# A nanobody against ribosomal protein L11

The surface this nanobody covers centres on a strand of its target, 50S ribosomal protein L11 from Nephromyces sp. ex Molgula occidentalis. Around that strand lie the target's N-terminal tail, parts of its helices and a proline-containing loop. Nothing here has been assayed: all structures and binding outcomes are computed.

Target sequence: MLKKIIKKIKIQLPSSKAIPNSFLGSILGPYGINIIKFCQEYNNLTKSFLNLQIPVVAIIYSDKSYELKLKTPTLSSLINNYSEGINKKNLYKENLYKIINLKQKEFPLLSFNKIKNHICKSAQSLGVYCSI

Starting nanobody: QVQLVESGGGLVQAGDSLRLACAASGIPVSSISVGWFRQAPGKEREYIARIQIWDDSTYYADSVKGRYTISRDNAKNTAYLQMNSLKPEDTANYYCAAQREYSTATHEQGWDYWGQGTQVTVSS

The predicted pose of the binder on its target:
Amino acid sequence: MLKKIIKKIKIQLPSSKAIPNSFLGSILGPYGINIIKFCQEYNNLTKSFLNLQIPVVAIIYSDKSYELKLKTPTLSSLINNYSEGINKKNLYKENLYKIINLKQKEFPLLSFNKIKNHICKSAQSLGVYCSI
Amino acid sequence: QVQLVESGGGLVQAGDSLRLACAASGIPVSSISVGWFRQAPGKEREYIARIQIWDDSTYYADSVKGRYTISRDNAKNTAYLQMNSLKPEDTANYYCAAQREYSTATHEQGWDYWGQGTQVTVSS
């Protein structure tokens, strides 16, 4: 029998280090989701990322099962993680290209330069300078 | 506009091998997770295999584990399903599906793009 989607929950969690807490319980608990197992599954799925924030969509079905869809880490967490130099104000070319390549996977139809310009505008808002 | 086109189906005998192809257009195959589903006559669509975006991790349903292998070829922009040791019970219409996320989805509603299917018939 085909299961119905009853809810899509959008949340943002730290990579590999989600902790069962009262906030997550209030969001997922009404749907009967085991928060300890949810965190274990999410942490395993994101174990290759460190110190980043991951957008997650939890798709909840009528039988109370759920499935996860993960997006690439948030741009602000990537910029903060990869910024260097005095007071972490600089995003150098090598690290900028790493962020561009990661975001290209999420936006495969956008040009490299459009993604670069968006990243650099976001970095500027965070007080971080893109070094060509 | 993303399109998926399956090919490689046909009539084979039990014990034979067959390779299905899922040609992608409008998106690089390296930028999607690819899944395979099948639907036998009178049955619901069954999730059978997946290769994930990012790390190429794979999943196989118990009914096909050890006999089927999913892969992708980025140069040809195509995903493949290698099916070995085919049984009459494998007779079905086979569909490739895609999504842009790293995902645990196993239900067809969790997949965004679909091919039109290719028929595999395994005779005794």

Numbering runs sequentially along each chain, without an antibody scheme. Each candidate makes one substitution in the reference, the best nanobody so far, and replaces it only if predicted to bind better.

## The target's tail and central strand

Q109, in the binder's CDR3, rests against target L2 and I5 and hydrogen-bonds to the K3 backbone. Does Q109->E cost us any binding?

Result: Yes, a loss is predicted. Glutamate keeps only the I5 contact, probably because it lacks the amide that can donate a hydrogen bond to the backbone.

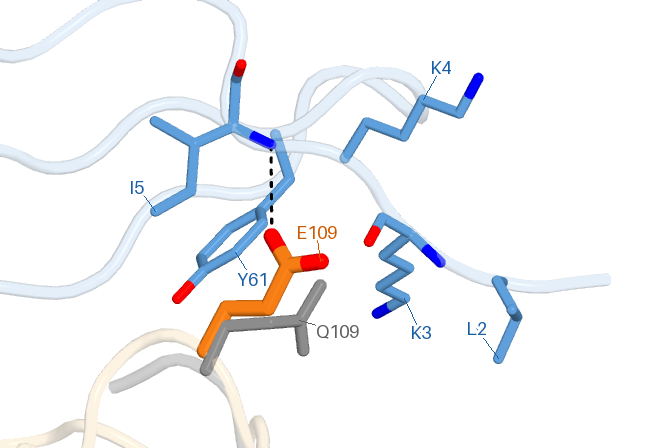
Q109->E beside target L2, K3, K4, I5 and Y61, with the old side chain gray, the new one orange and target residues blue. In every panel, a dashed line is a polar contact in that particular model; only those that persist from model to model count as bonds in the text.

S103, also in CDR3, hydrogen-bonds to the backbone of target L68 and lies against K69. Would S103->N be expected to raise or lower binding?

Result: Lower it, and sharply. The complex cannot be modelled reliably, so there are no contacts to interpret. Asparagine may be too large this close to the strand.

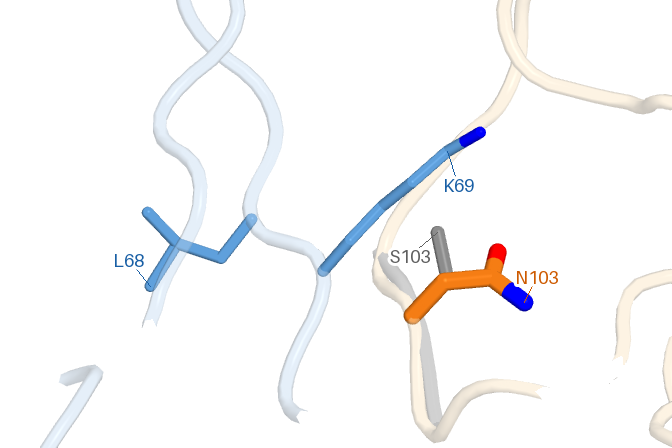
S103->N with target L68 and K69.

With that serine still bonded to target L68, does the S103->K variant gain or lose affinity?

Result: It loses predicted affinity. Lysine touches K69 but gives up the L68 bond, and binder Q99 and framework E44 lose their holds on target K69 and M1. A long chain seems a poor substitute for the small hydroxyl.

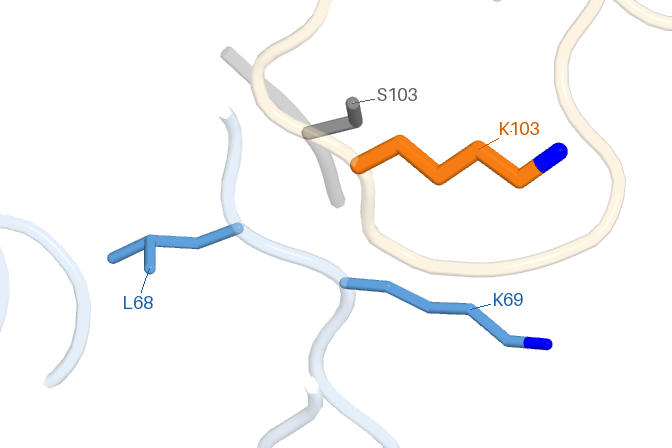
S103->K with target L68 and K69.

## CDR1 and the base of CDR3

In CDR1, I27 leans on target P108. Is the I27->W variant worth pursuing?

Result: Yes, it is predicted to bind better and becomes the reference. Tryptophan reaches both P108 and L109, while binder W54 in CDR2 picks up target K105. The broad ring probably covers more of this nonpolar patch.

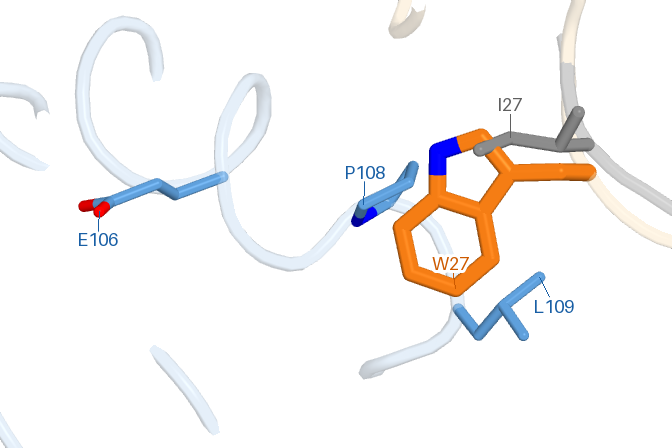
I27->W with target E106, P108 and L109.

Its neighbour P28 also sits against target P108. Is P28->I something I'd regret ordering?

Result: Probably; modelled binding gets worse. Isoleucine still meets P108, but binder W54 leaves target K105. Proline's rigid backbone may help shape CDR1.

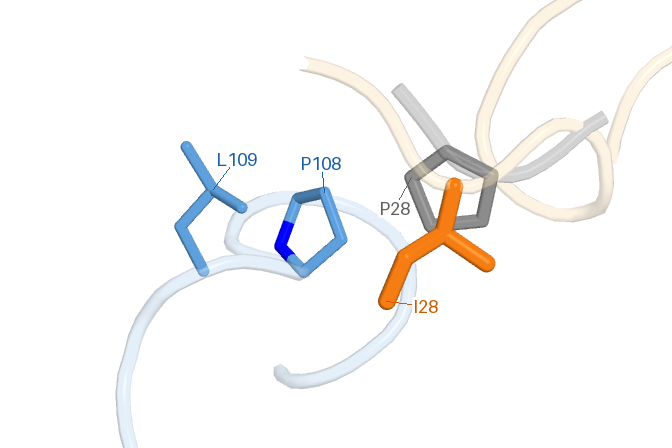
P28->I with target P108 and L109.

D112, near the end of CDR3, forms a salt bridge with target K69. Does D112->N cost us anything?

Result: Yes, predicted binding drops. Asparagine only grazes K69, and binder Q109 slips off target L2 and I5. Since the shape hardly changes, the missing charge is the likely cause.

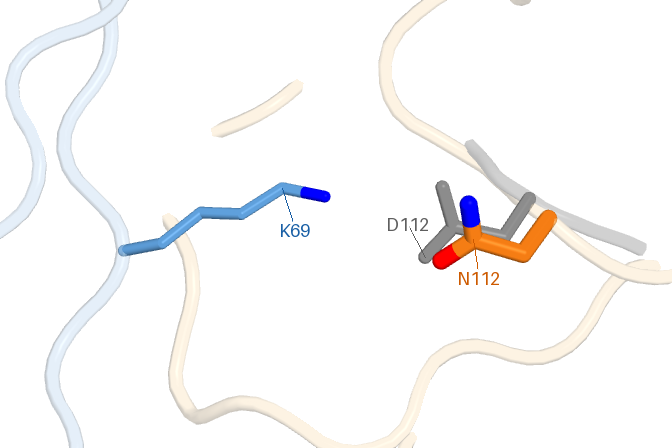
D112->N with target K69.

The reference's W27 covers target P108 and L109. Should we expect W27->E to raise or lower binding?

Result: Lower it, most likely. Glutamate finds no lasting contact with the target, as might be expected of a charged group facing proline and leucine.

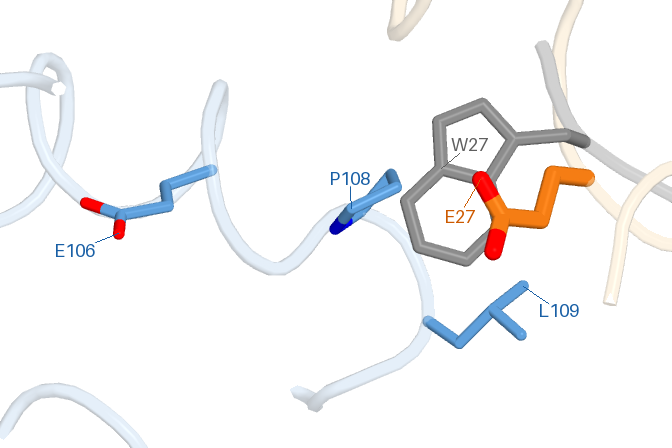
W27->E with target E106, P108 and L109.

S31 is another CDR1 residue touching target P108. Does the S31->D variant gain or lose affinity?

Result: It loses a great deal of predicted affinity. Aspartate trades P108 for target K105 without forming a salt bridge, and binder E44 loses its packing against target M1. An unpaired charge here may be costly.

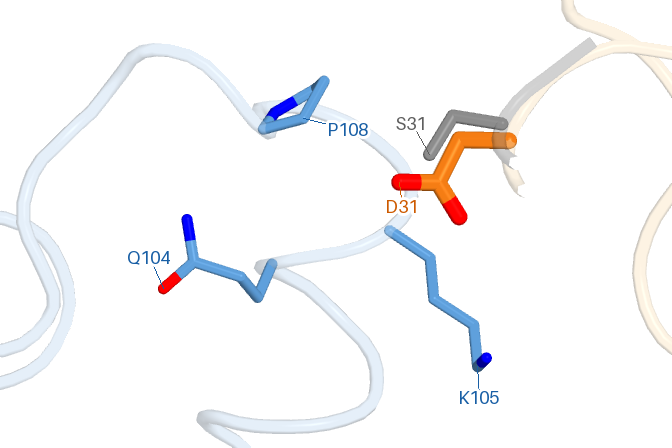
S31->D with target Q104, K105 and P108.

At that same serine beside target P108, is S31->H worth pursuing?

Result: Not for binding, which is predicted to stay about level. Histidine keeps P108 and adds K105. There appears to be room for a larger, mostly neutral residue, but little reward.

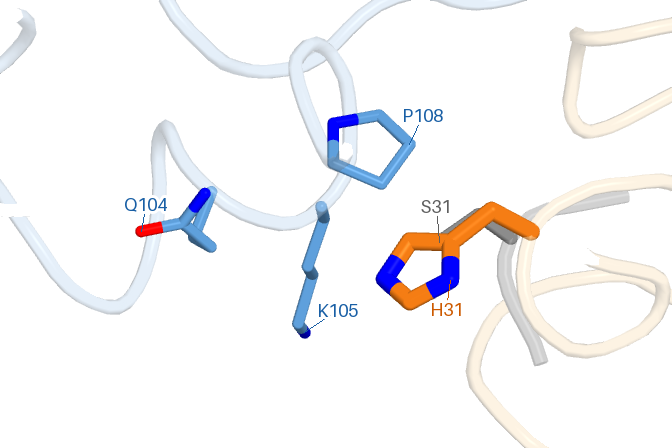
S31->H with target Q104, K105 and P108.

## CDR3 along the strand

Binder E101 lies against target K69 and forms a salt bridge with it. Would I regret ordering E101->K?

Result: Probably; modelled binding gets much worse. The new lysine sits against target K69 and K71, so attraction likely turns into repulsion. Binder H107 and Q109 also lose some packing.

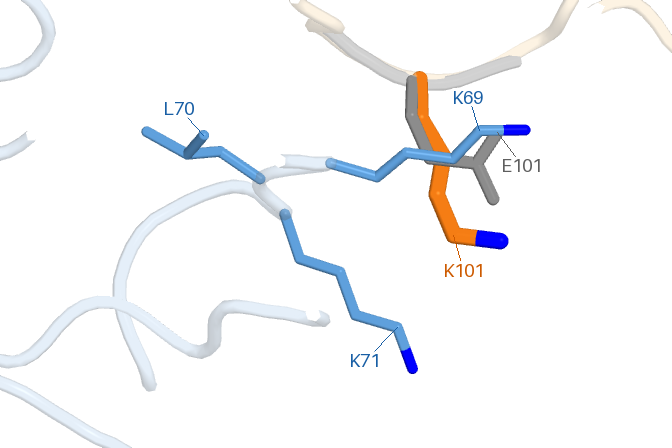
E101->K with target K69, L70 and K71.

Binder T104 touches target L45 on a helix and hydrogen-bonds to the L68 backbone. Does T104->S cost us binding?

Result: Yes, the prediction is weaker. Serine preserves the L68 bonds but no longer reaches L45, suggesting that threonine's methyl does useful work. New contacts elsewhere, including binder Y102 against L45, do not make up the difference.

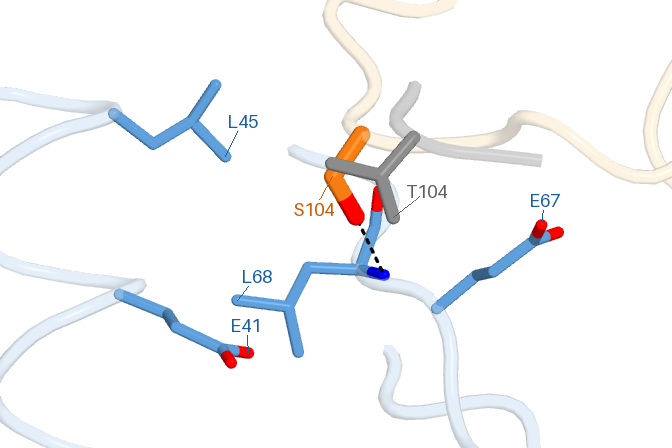
T104->S with target E41, L45, E67 and L68.

Binder T106 hydrogen-bonds to target E67 through both backbone and side chain. Would T106->N be expected to raise or lower binding?

Result: Neither; it would likely leave binding about the same. Only the backbone bond survives, so the side-chain bond appears dispensable.

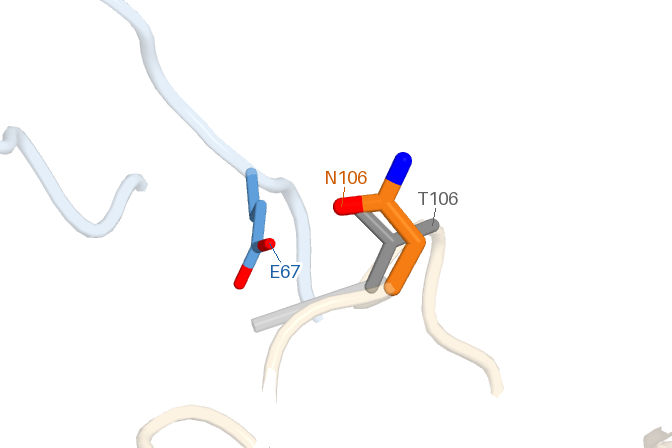
T106->N with target E67.

Returning to the salt bridge between binder D112 and target K69, does the D112->Y variant gain or lose affinity?

Result: It suffers a large predicted loss. Tyrosine lies against K69 without pairing with its charge, and binder H107, E108 and Q109 all shed contacts. The extra bulk may disturb CDR3, which would explain why it fares worse than asparagine.

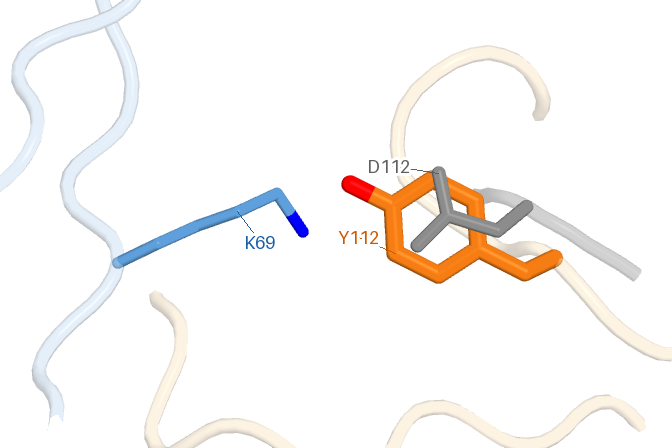
D112->Y with target K69.

## The P108 loop and the middle of CDR3

Binder P28 still rests on target P108. Is the P28->L variant worth pursuing?

Result: No, it is predicted to bind worse. Leucine scarcely reaches P108, binder W54 again leaves target K105, and some CDR3 contacts disappear. As with isoleucine, a nonpolar chain seems unable to replace proline's ring.

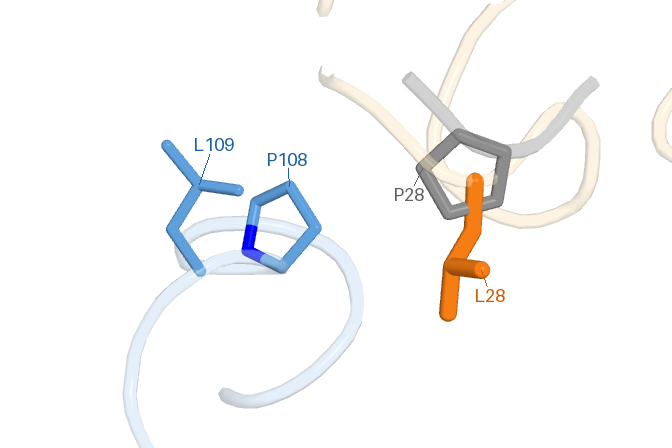
P28->L with target P108 and L109.

Binder H107 nestles against target K3, Y61 and E67, hydrogen-bonding to K3 and E67. Is H107->R something I'd regret ordering?

Result: No, it improves predicted binding and becomes the reference, carrying W27 with it. Arginine gives up histidine's side-chain hydrogen bonds but keeps the packing and the backbone bond to E67. It adds a salt bridge with target D63 and a hydrogen bond to S65, so its reach and charge probably explain the gain.

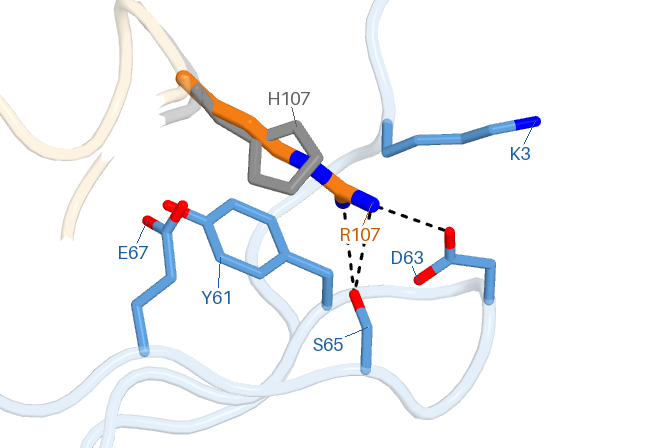
H107->R with target K3, Y61, D63, S65 and E67.

Binder S103 remains bonded to the target's L68 backbone, next to K69. Does S103->R cost us anything?

Result: Yes, a lot of predicted binding. Arginine forms a salt bridge with target E67, but the L68 bond goes, as do the bonds from binder T106 to E67 and Q99 to K69. Together with asparagine and lysine, this suggests a site suited to a small residue.

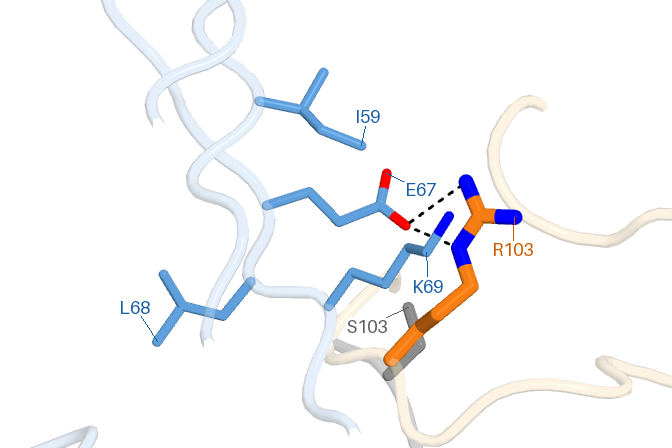
S103->R with target I59, E67, L68 and K69.

Next door, binder T104 holds target L45 and the L68 backbone. Should T104->R raise or lower binding?

Result: Neither; little change is expected. Arginine loses the L68 bonds but hydrogen-bonds to target N44, perhaps in compensation. Unlike serine, it keeps touching L45, which may be what this position needs.

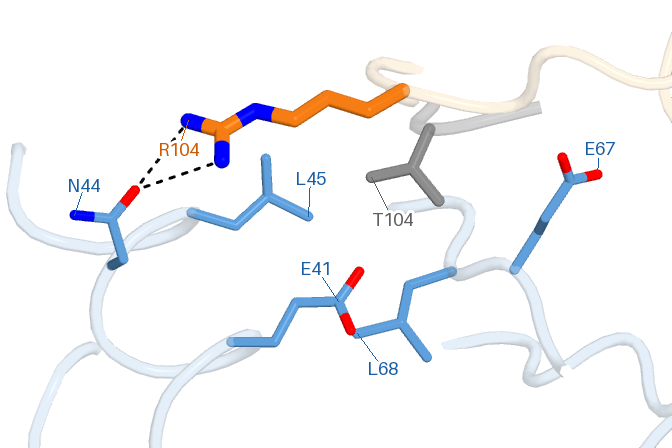
T104->R with target E41, N44, L45, E67 and L68.

Binder Y102 makes a backbone-to-backbone hydrogen bond with target L70. Does the Y102->F variant gain or lose affinity?

Result: Neither; predicted affinity is essentially unchanged. Phenylalanine keeps that bond, and the hydroxyl appears to add little.

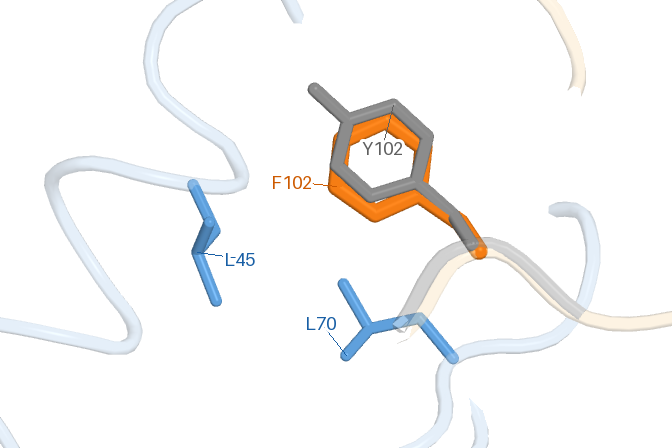
Y102->F with target L45 and L70.

## What this target wants from a binder

The best design combines I27->W and H107->R. It is predicted to bind far better than the starting nanobody, with moderate confidence in the modelled interface.

Final nanobody: QVQLVESGGGLVQAGDSLRLACAASGWPVSSISVGWFRQAPGKEREYIARIQIWDDSTYYADSVKGRYTISRDNAKNTAYLQMNSLKPEDTANYYCAAQREYSTATREQGWDYWGQGTQVTVSS

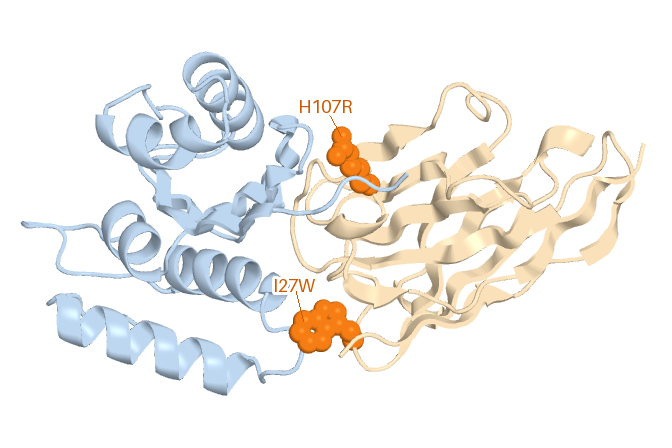
The final complex, with the target pale blue, the binder pale orange and the side chains that differ from the start as orange spheres.

The predictions favor a CDR3 that follows the target strand from E67 to L70 through backbone hydrogen bonds. On the binder, that goes with a small serine at 103, a side chain at 104 that reaches target L45, and acidic E101 and D112 around target K69. Arginine at 107 extends the interface to target D63 and S65, while glutamine at 109 holds the N-terminal tail. In CDR1, they favor a large aromatic residue at 27 over target P108 and L109, with proline kept at 28.

Binder positions 31, 102, 104 and 106 each tolerate a substitution (histidine, phenylalanine, arginine and asparagine, respectively) without a predicted gain. The predictions argue against enlarging 103, trimming 104 to serine, replacing the proline at 28, putting acids at 27, 31 or 109, and removing or reversing the negative charges that face target K69.